The starting design is a helical minibinder of 84 residues, set against a recombinase family protein from Pseudomonadota, possibly a single domain of it. All structures and outcomes here are computed from models of the interface, and none is measured.

Target sequence: MARTFAYCRVSTADQTTDNQVREIAAAEFAIDPKRVVEETVSGSVAALERAGFARLVDRLEAEDVLIVTKLDRLGRNAMDVRATVERLAADGVRVHCLALGGVDLTSAAGKMTMGVLSAVAEFERDLLI

Starting design: DDKLEKELFKFLRNLSQNLDEFEEDYEKNDKETQKEVFKLLKKLFRIKYKFSDDKISKLETIEEFIELIKKYAEKQIEKKLKKQ

Modelled complex:
């Protein structure tokens, strides 16, 4: 049976993930509270370097589903998000982002879309010379 | 500076090549996947880059979307050169 997880992140301890949890529940994902992973960590930290996210990735198995509210939960920039989604897809995990209409980022369409986003982000980074 | 200008246009060429490769891959997919990619790109760029809803809603083809990105990139290079 496929398991559904949620990952919620805030940058400072006086922020709360409650709105993210409510948004996920309102999108009708039936998520066991034990599978809601929350952490306080800066968005500038690469996704797989975030302790809570790294432990979550280690828990995920093939056919599991991961829900996030926005892309910045999956990475510090578009390139990191793309790499994170590719890693999860390689493990057989599906990833949905609610801000993008709940799209499965691990689908063919999701992967192509992230490729474009990553190319533009790379250009913007190059311009910082 | 000619060196700076050459580097900036190299960055533009790299982006254009990536977008051309994307377009080739896009055309190889079935129409349902193409529609989904186009829909997702419009939503993503509205959110991430805050392109106006008016500009985004008028886009009818992937080619028009790609051209919008290229024009955006050209504007960024022009801004960088004028700050010399």
């Amino acid at each position: 049976m496929a398991r559904t997880f949620a990952y919620c992140r805030v940058s400072t301890a006086d922020q709360t993930t409650d709105n993210q949890v409510r948004e996920i529940a309102a999108a009708e994902f039936a998520i066991d509270p034990k599978r809601v992973v929350e952490e306080t960590v800066s968005g500038s930290v690469a996704a797989l370097e975030r302790a809570g996210f790294a432990r979550l990735v280690d828990r995920l198995e093939a056919e599991d589903v991961l829900i996030v509210t926005k892309l910045d939960r999956l990475g510090r920039n578009a390139m990191d998000v793309r790499a994170t989604v590719e890693r999860l897809a390689a493990d057989g995990v599906r990833v949905h982002c609610l801000a993008l209409g709940g799209v499965d980022l691990t689908s063919a369409a999701g992967k192509m879309t992230m490729g474009v986003l990553s190319a533009v982000a790379e250009f913007e980074r190059d311009l910082l010379i | 500076d000619d060196k700076l200008e050459k580097e900036l246009f190299k960055f533009l060429r790299n982006l254009s090549q990536n977008l051309d490769e994307f377009e080739e891959d896009y055309e190889k997919n079935d129409k349902e996947t193409q529609k989904e990619v186009f829909k997702l790109l419009k939503k993503l760029f509205r959110i991430k880059y805050k392109f106006s809803d008016d500009k985004i809603s008028k886009l009818e083809t992937i080619e028009e979307f790609i051209e919008l990105i290229k024009k955006y990139a050209e504007k960024q290079i022009e801004k960088k050169l004028k700050k010399q």

The binder's first, second and fourth helices lie against a largely hydrophobic helical stretch of the target, from Ala109 to Leu127, with the second also reaching loop residue Leu100. Below, Leu71 and residues numbered 99 or higher are the target's, and all others are the binder's. Each trial edits the running best, initially the starting design.

What happens when Phe11 goes to Tyr and Leu15 to Thr? Binding is predicted to weaken greatly. Phe11 rested on Phe123, Asp126 and Ile129, and Leu15 on Ala119, Val120 and Phe123. Both replacements only graze the target, and their hydroxyls probably suit this greasy patch poorly.

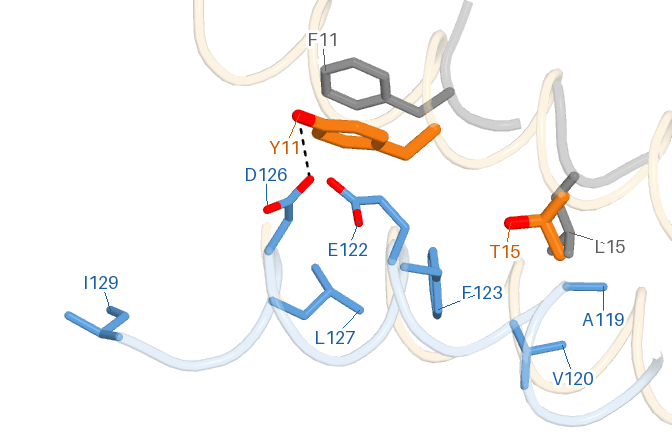
Phe11 to Tyr and Leu15 to Thr near Ala119, Val120 and Phe123, with old side chains gray, new ones orange and target residues blue. The close-ups each come from a single predicted structure, whose polar contacts are dashed; the description keeps to bonds found in a majority of the models.

How do Phe11 to Ala and Tyr49 to Ile fare? Predicted binding is about unchanged, so neither is kept. Ala11 retains Phe123 and Asp126, while Leu4 and Glu7 take over Ile129, perhaps compensating for the missing ring. Ile49 lacks tyrosine's hydrogen bond to Glu124 and only brushes the target.

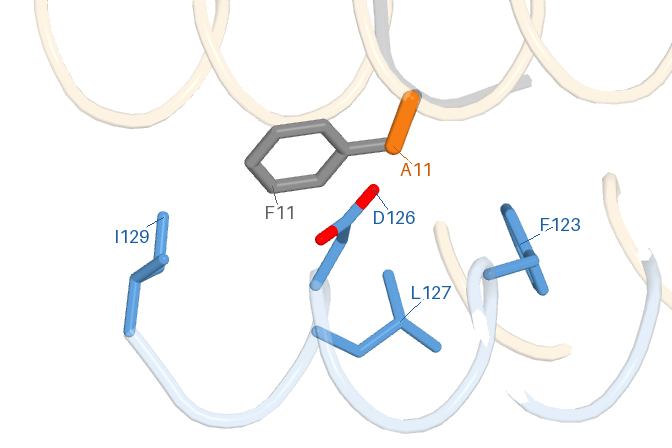
Phe11 to Ala beside Phe123, Asp126 and Ile129.

What if Tyr49 to Ile comes with Lys48 to Glu? The pair is predicted to strengthen binding and becomes the running best. Lys48 touched Leu117, whereas Glu48 reaches Leu71 too, presumably through its carbon stem. Ile49 gives up Glu124 but sits on Leu117 and Val120, and Phe45 gains Leu117. Better cover of these leucines may explain the gain, though neither edit is isolated.

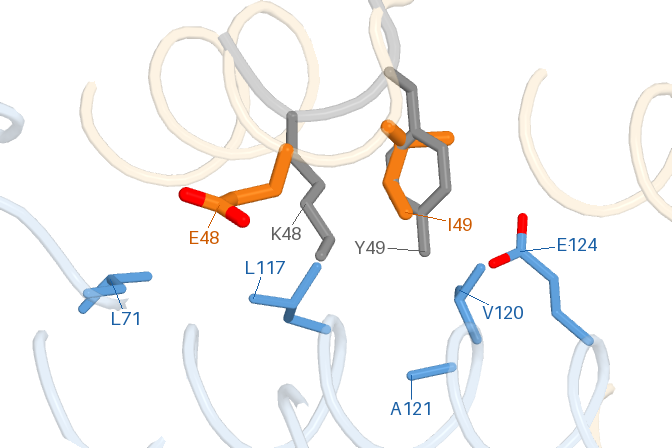
Lys48 to Glu and Tyr49 to Ile near Leu71, Leu117, Val120 and Glu124.

What comes of Glu7 to Arg with Phe45 to Ile? Weaker binding is predicted. Position 7 skims Ile129 with either charge. Phe45 spanned Val116, Leu117 and Val120, but the shorter isoleucine makes no lasting contact, the likelier cause.

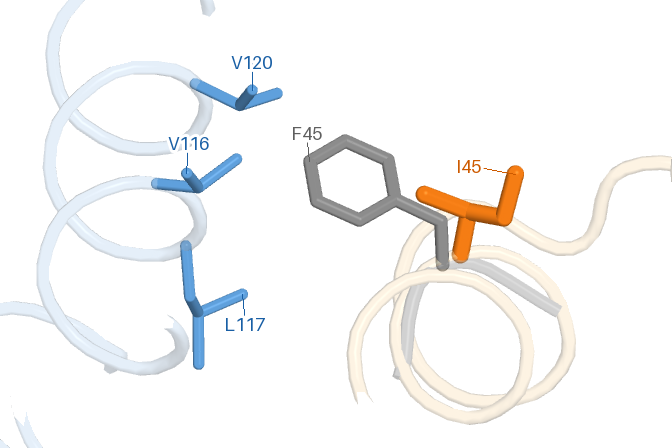
Phe45 to Ile facing Val116, Leu117 and Val120.

And Ile69 to Trp with Gln76 to Met? These edits are predicted to weaken binding. Both turn glancing contacts into packing, Trp69 on Val120 and Met76 on Leu127, while Val37 loses Thr113. The contacts do not readily explain the decline.

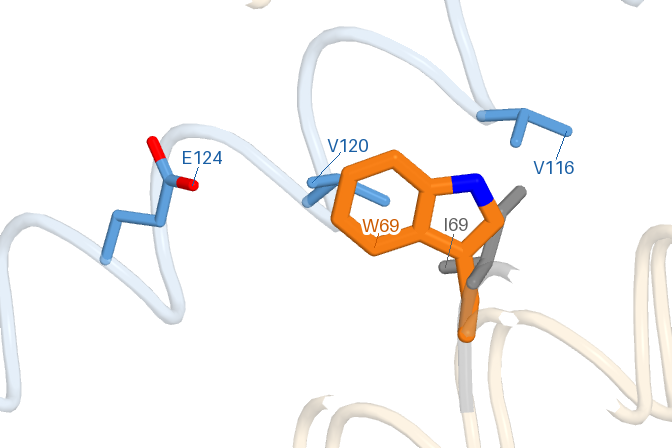
Ile69 to Trp near Val116, Val120 and Glu124.

Where do Leu41 to Tyr and Ile49 to Phe lead? Predicted binding falls sharply. Tyr41 keeps Thr113 and Val116 and adds a hydrogen bond to the backbone of Met112. Phe49 trades Leu117 for Glu124, and Phe45 also loses Leu117. The new rings may disturb packing worth more than that bond.

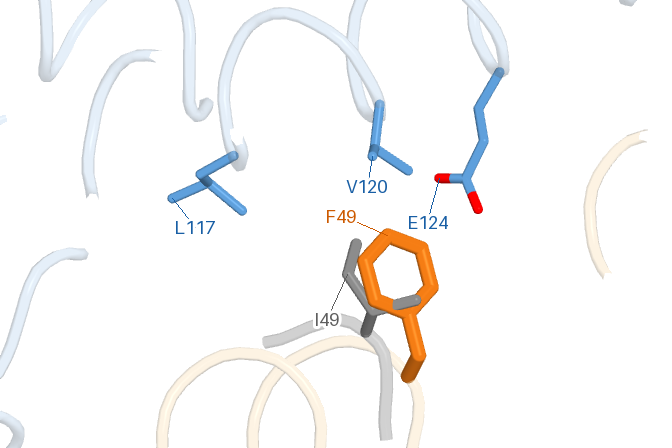
Ile49 to Phe near Leu117, Val120 and Glu124.

What is the effect of Leu4 to Trp with Phe45 to Trp? Binding is predicted to weaken. Trp4 loses leucine's faint touch on Ile129. Trp45 holds Leu117 and Val120 but not Val116, while Glu48 slips off Leu71 and Ile49 off Leu117, suggesting that the larger ring crowds its neighbours.

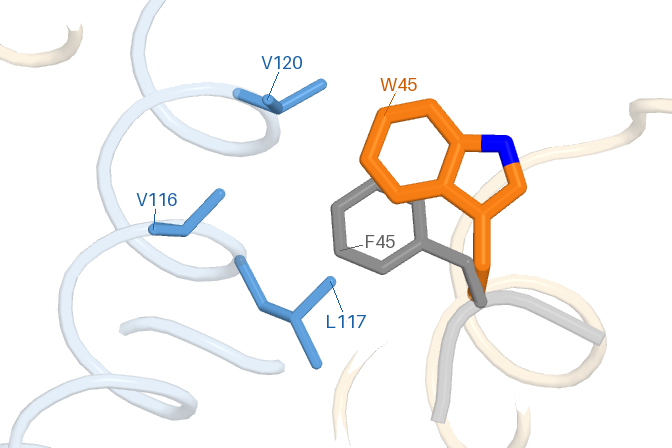
Phe45 to Trp against Val116, Leu117 and Val120.

How about Leu15 to Tyr and Leu44 to Ile? A large loss of binding is predicted. Ile44 adds Leu117 to leucine's contacts with Leu100 and Thr113, but Tyr15 leaves Ala119, as does Asn18. Together with the Thr15 result, this hints that leucine's size and nonpolar character matter there.

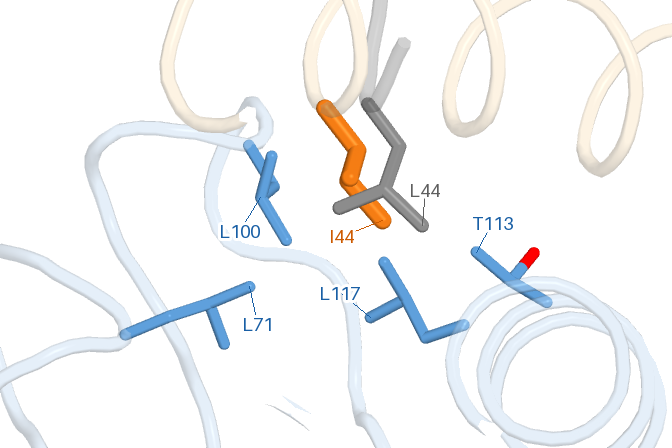
Leu44 to Ile among Leu71, Leu100, Thr113 and Leu117.

What do Phe45 to Val and Ile47 to Met do? They are predicted to weaken binding. Position 47 still only grazes Ala99 and Leu100. Valine seems too short to reach the ring's former partners, and Phe65 picking up Val116 apparently does not compensate.

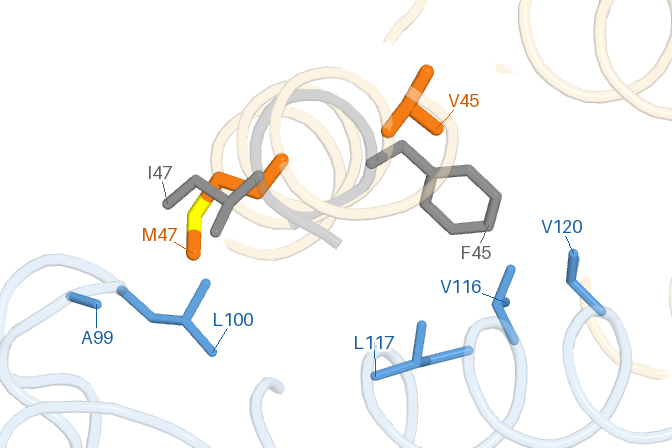
Phe45 to Val and Ile47 to Met near Ala99, Leu100, Val116, Leu117 and Val120.

Suppose Phe11 goes to His and Leu44 to Phe? Predicted binding drops. His11 keeps Phe123 and Asp126 but not Ile129. Phe44 adds Leu71, Met114 and Leu117, yet Glu48 loses Leu117, so the ring may gain its contacts at a neighbour's expense.

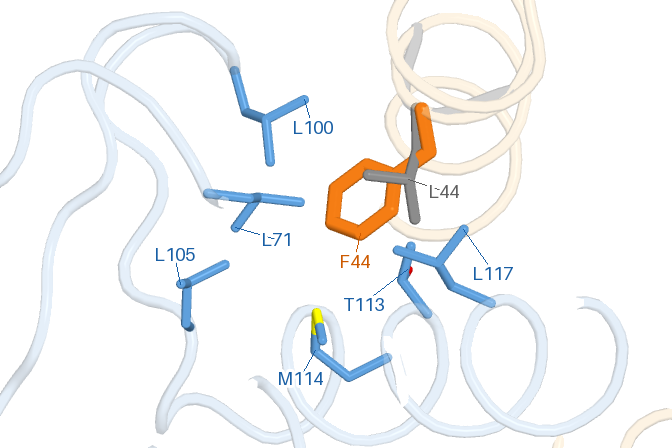
Phe in place of Leu44 among Leu71, Leu100, Thr113, Met114 and Leu117.

What follows from Leu8 to Phe with Leu44 to Thr? Binding is predicted to strengthen, and both edits enter the running best. Leu8 hardly reached Leu127, whereas Phe8 rests on it, joined by Ile77. The smaller Thr44 keeps Thr113 and exchanges Leu100 for Leu117. Burying Leu127 is a plausible benefit, but the credit cannot be divided.

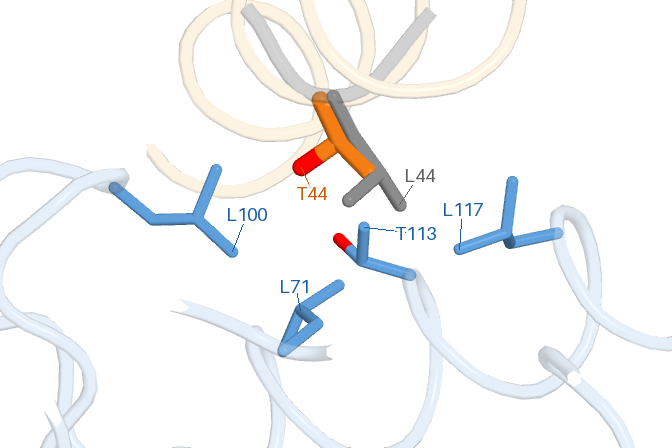
Leu44 to Thr near Leu100, Thr113 and Leu117.

How does Phe11 to Ala fare alongside Val37 to Ile? Predicted binding stays about level, and the running best stands. Ala11 still meets Phe123 and Asp126, and Ile37, like valine, meets Ala109 and Met112. Again the ring at 11 looks dispensable.

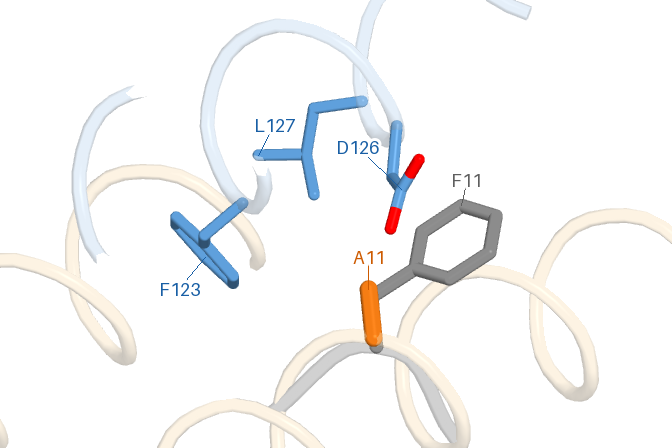
Phe11 to Ala beside Phe123, Asp126 and Leu127.

What about Glu48 to Asp and Lys80 to Leu? The pair is predicted to weaken binding greatly. Leu80 lies on Leu127 as lysine did. Asp48, with the same charge but one carbon fewer, loses Leu71 and scarcely reaches Leu117, suggesting that length matters here.

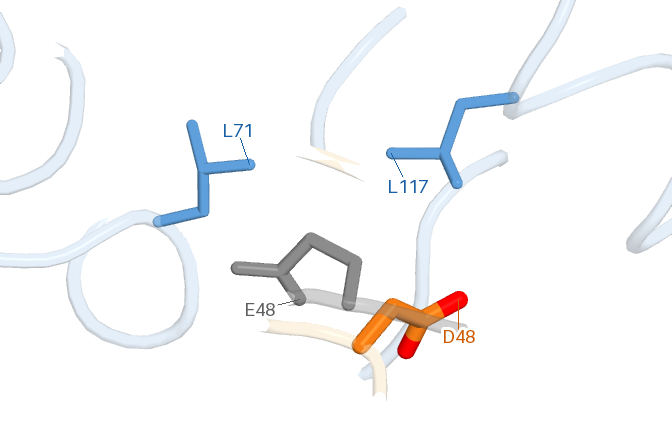
Glu48 to Asp facing Leu71 and Leu117.

What results from Leu40 to Tyr with Leu41 to Tyr? Much weaker binding is predicted, and the binder shifts position. Tyr40 leaves Ala109 and Thr113 for Gly101, keeping Val103, while Tyr41 loses Val116 and only brushes Thr113. Phe45 and Glu48 also lose contacts, so the rings probably cannot fit where the leucines did.

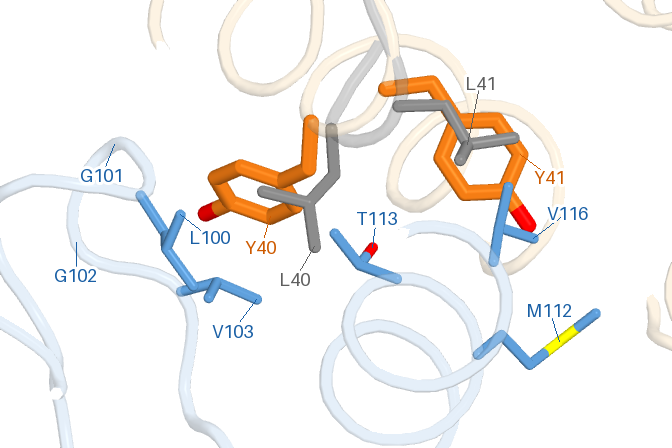
Leu40 to Tyr and Leu41 to Tyr near Gly101, Val103, Thr113 and Val116.

And Tyr26 to Trp with Lys80 to Ile? Binding is predicted to suffer heavily. Position 26 still skims Met112, position 80 still lies on Leu127, and Glu36 loses Ala109. These small differences leave the result unexplained, although both hydrophobic replacements for Lys80 have accompanied large losses.

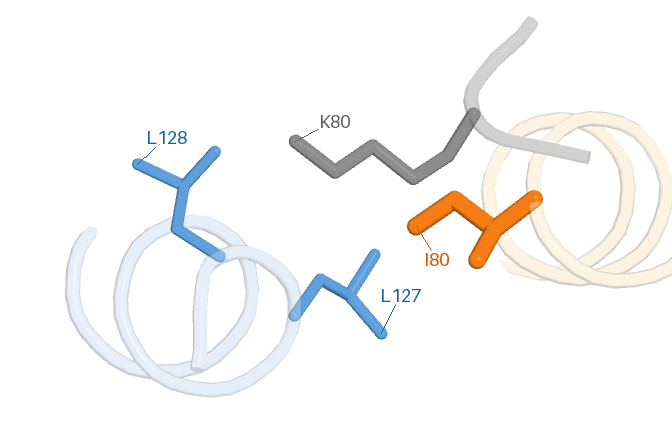
Lys80 to Ile beside Leu127 and Leu128.

What happens with Phe22 to Glu and Phe45 to Val? Predicted binding weakens severely, and the binder cannot be placed reliably. Phe22 covered Met112 and Val116, and Phe45 covered Val116, Leu117 and Val120. Removing both rings and adding a charge probably undermines the hydrophobic centre, but the new contacts are unknown.

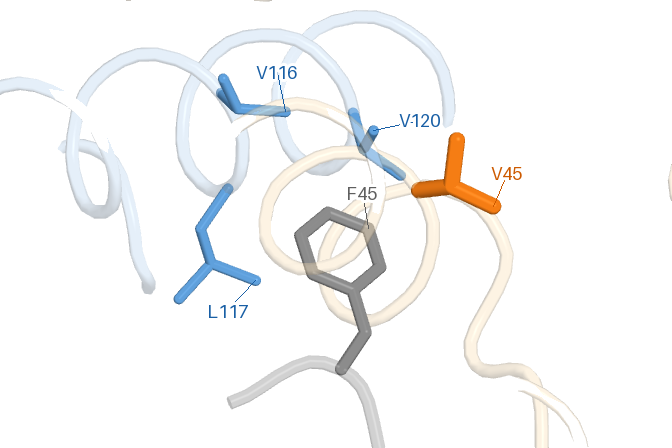
Phe45 to Val, overlaid on the running best's pose, near Val116, Leu117 and Val120.

How do Phe45 to Thr and Ile47 to Asn turn out? A steep fall in binding is predicted. Asn47 remains marginal at Ala99 and Leu100. Thr45, short and polar, finds no stable contact, and Ile49 moves from Leu117 to Val120, apparently a poor substitute for the ring.

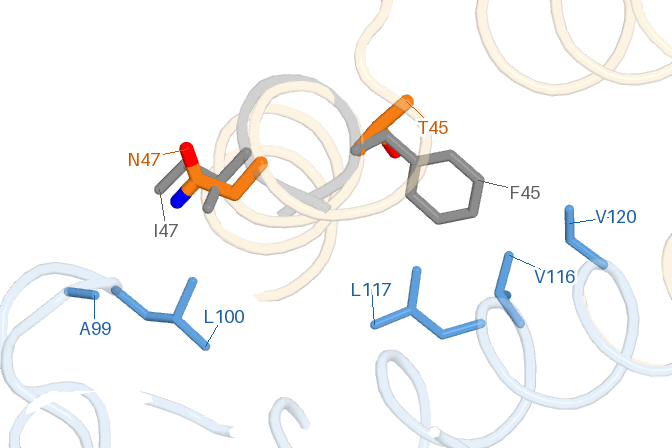
Phe45 to Thr and Ile47 to Asn near Ala99, Leu100, Val116, Leu117 and Val120.

What of Asp25 to Val with Phe45 to Met? These are predicted to weaken binding substantially. Val25 settles on Met112, which aspartate only grazed, but Met45 keeps Leu117 and loses Val116 and Val120. A flexible hydrophobic chain seems unable to replace a broad, flat ring.

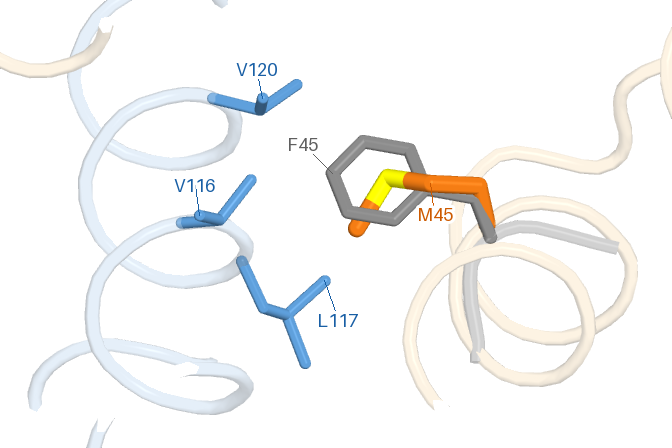
Phe45 to Met facing Val116, Leu117 and Val120.

What comes of Phe8 to Leu with Phe45 to Tyr? Far weaker binding is predicted, with no dependable placement of the binder. The edits remove the ring that lay on Leu127 and add a hydroxyl to the one on Val116, Leu117 and Val120. Leu8 was tolerated earlier, so suspicion falls on burying that hydroxyl, though no contacts can confirm it.

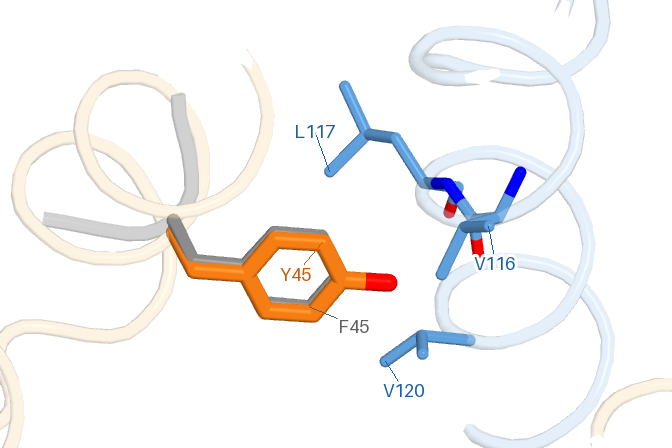
Phe45 to Tyr, overlaid on the running best's pose, near Val116, Leu117 and Val120.

The best design overall carries Leu8 to Phe, Leu44 to Thr, Lys48 to Glu and Tyr49 to Ile. It is predicted to bind far more strongly than the start, with a confidently modelled interface.

Final design: DDKLEKEFFKFLRNLSQNLDEFEEDYEKNDKETQKEVFKLLKKTFRIEIKFSDDKISKLETIEEFIELIKKYAEKQIEKKLKKQ

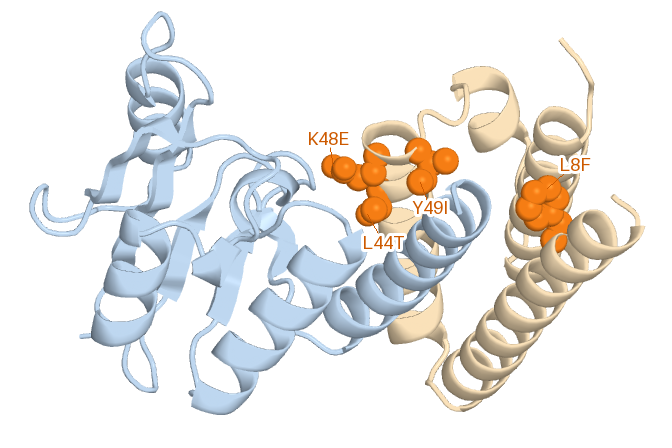
The final complex, with the target pale blue, the binder pale orange and the changed side chains as orange spheres.

For this target, the predictions favor closely fitted hydrophobic cover of its helical face. The clearest preference is Phe45 over Val116, Leu117 and Val120, since every smaller, larger or more polar replacement accompanied weaker predicted binding. Around it, they favor Phe22 on Met112 and Val116, Leu15 on Ala119, Val120 and Phe123, and Leu40 and Leu41 around Thr113. They also favor a long Glu48 reaching Leu71, compact Thr44 and Ile49 on Leu117, and Phe8 with Lys80 at Leu127, while positions 11 and 37 allow some latitude. Because edits came in pairs, these individual preferences remain inferences. The predictions argue against tyrosine at 15, 40 or 41, shortening position 48, and adding bulk merely to make more contacts.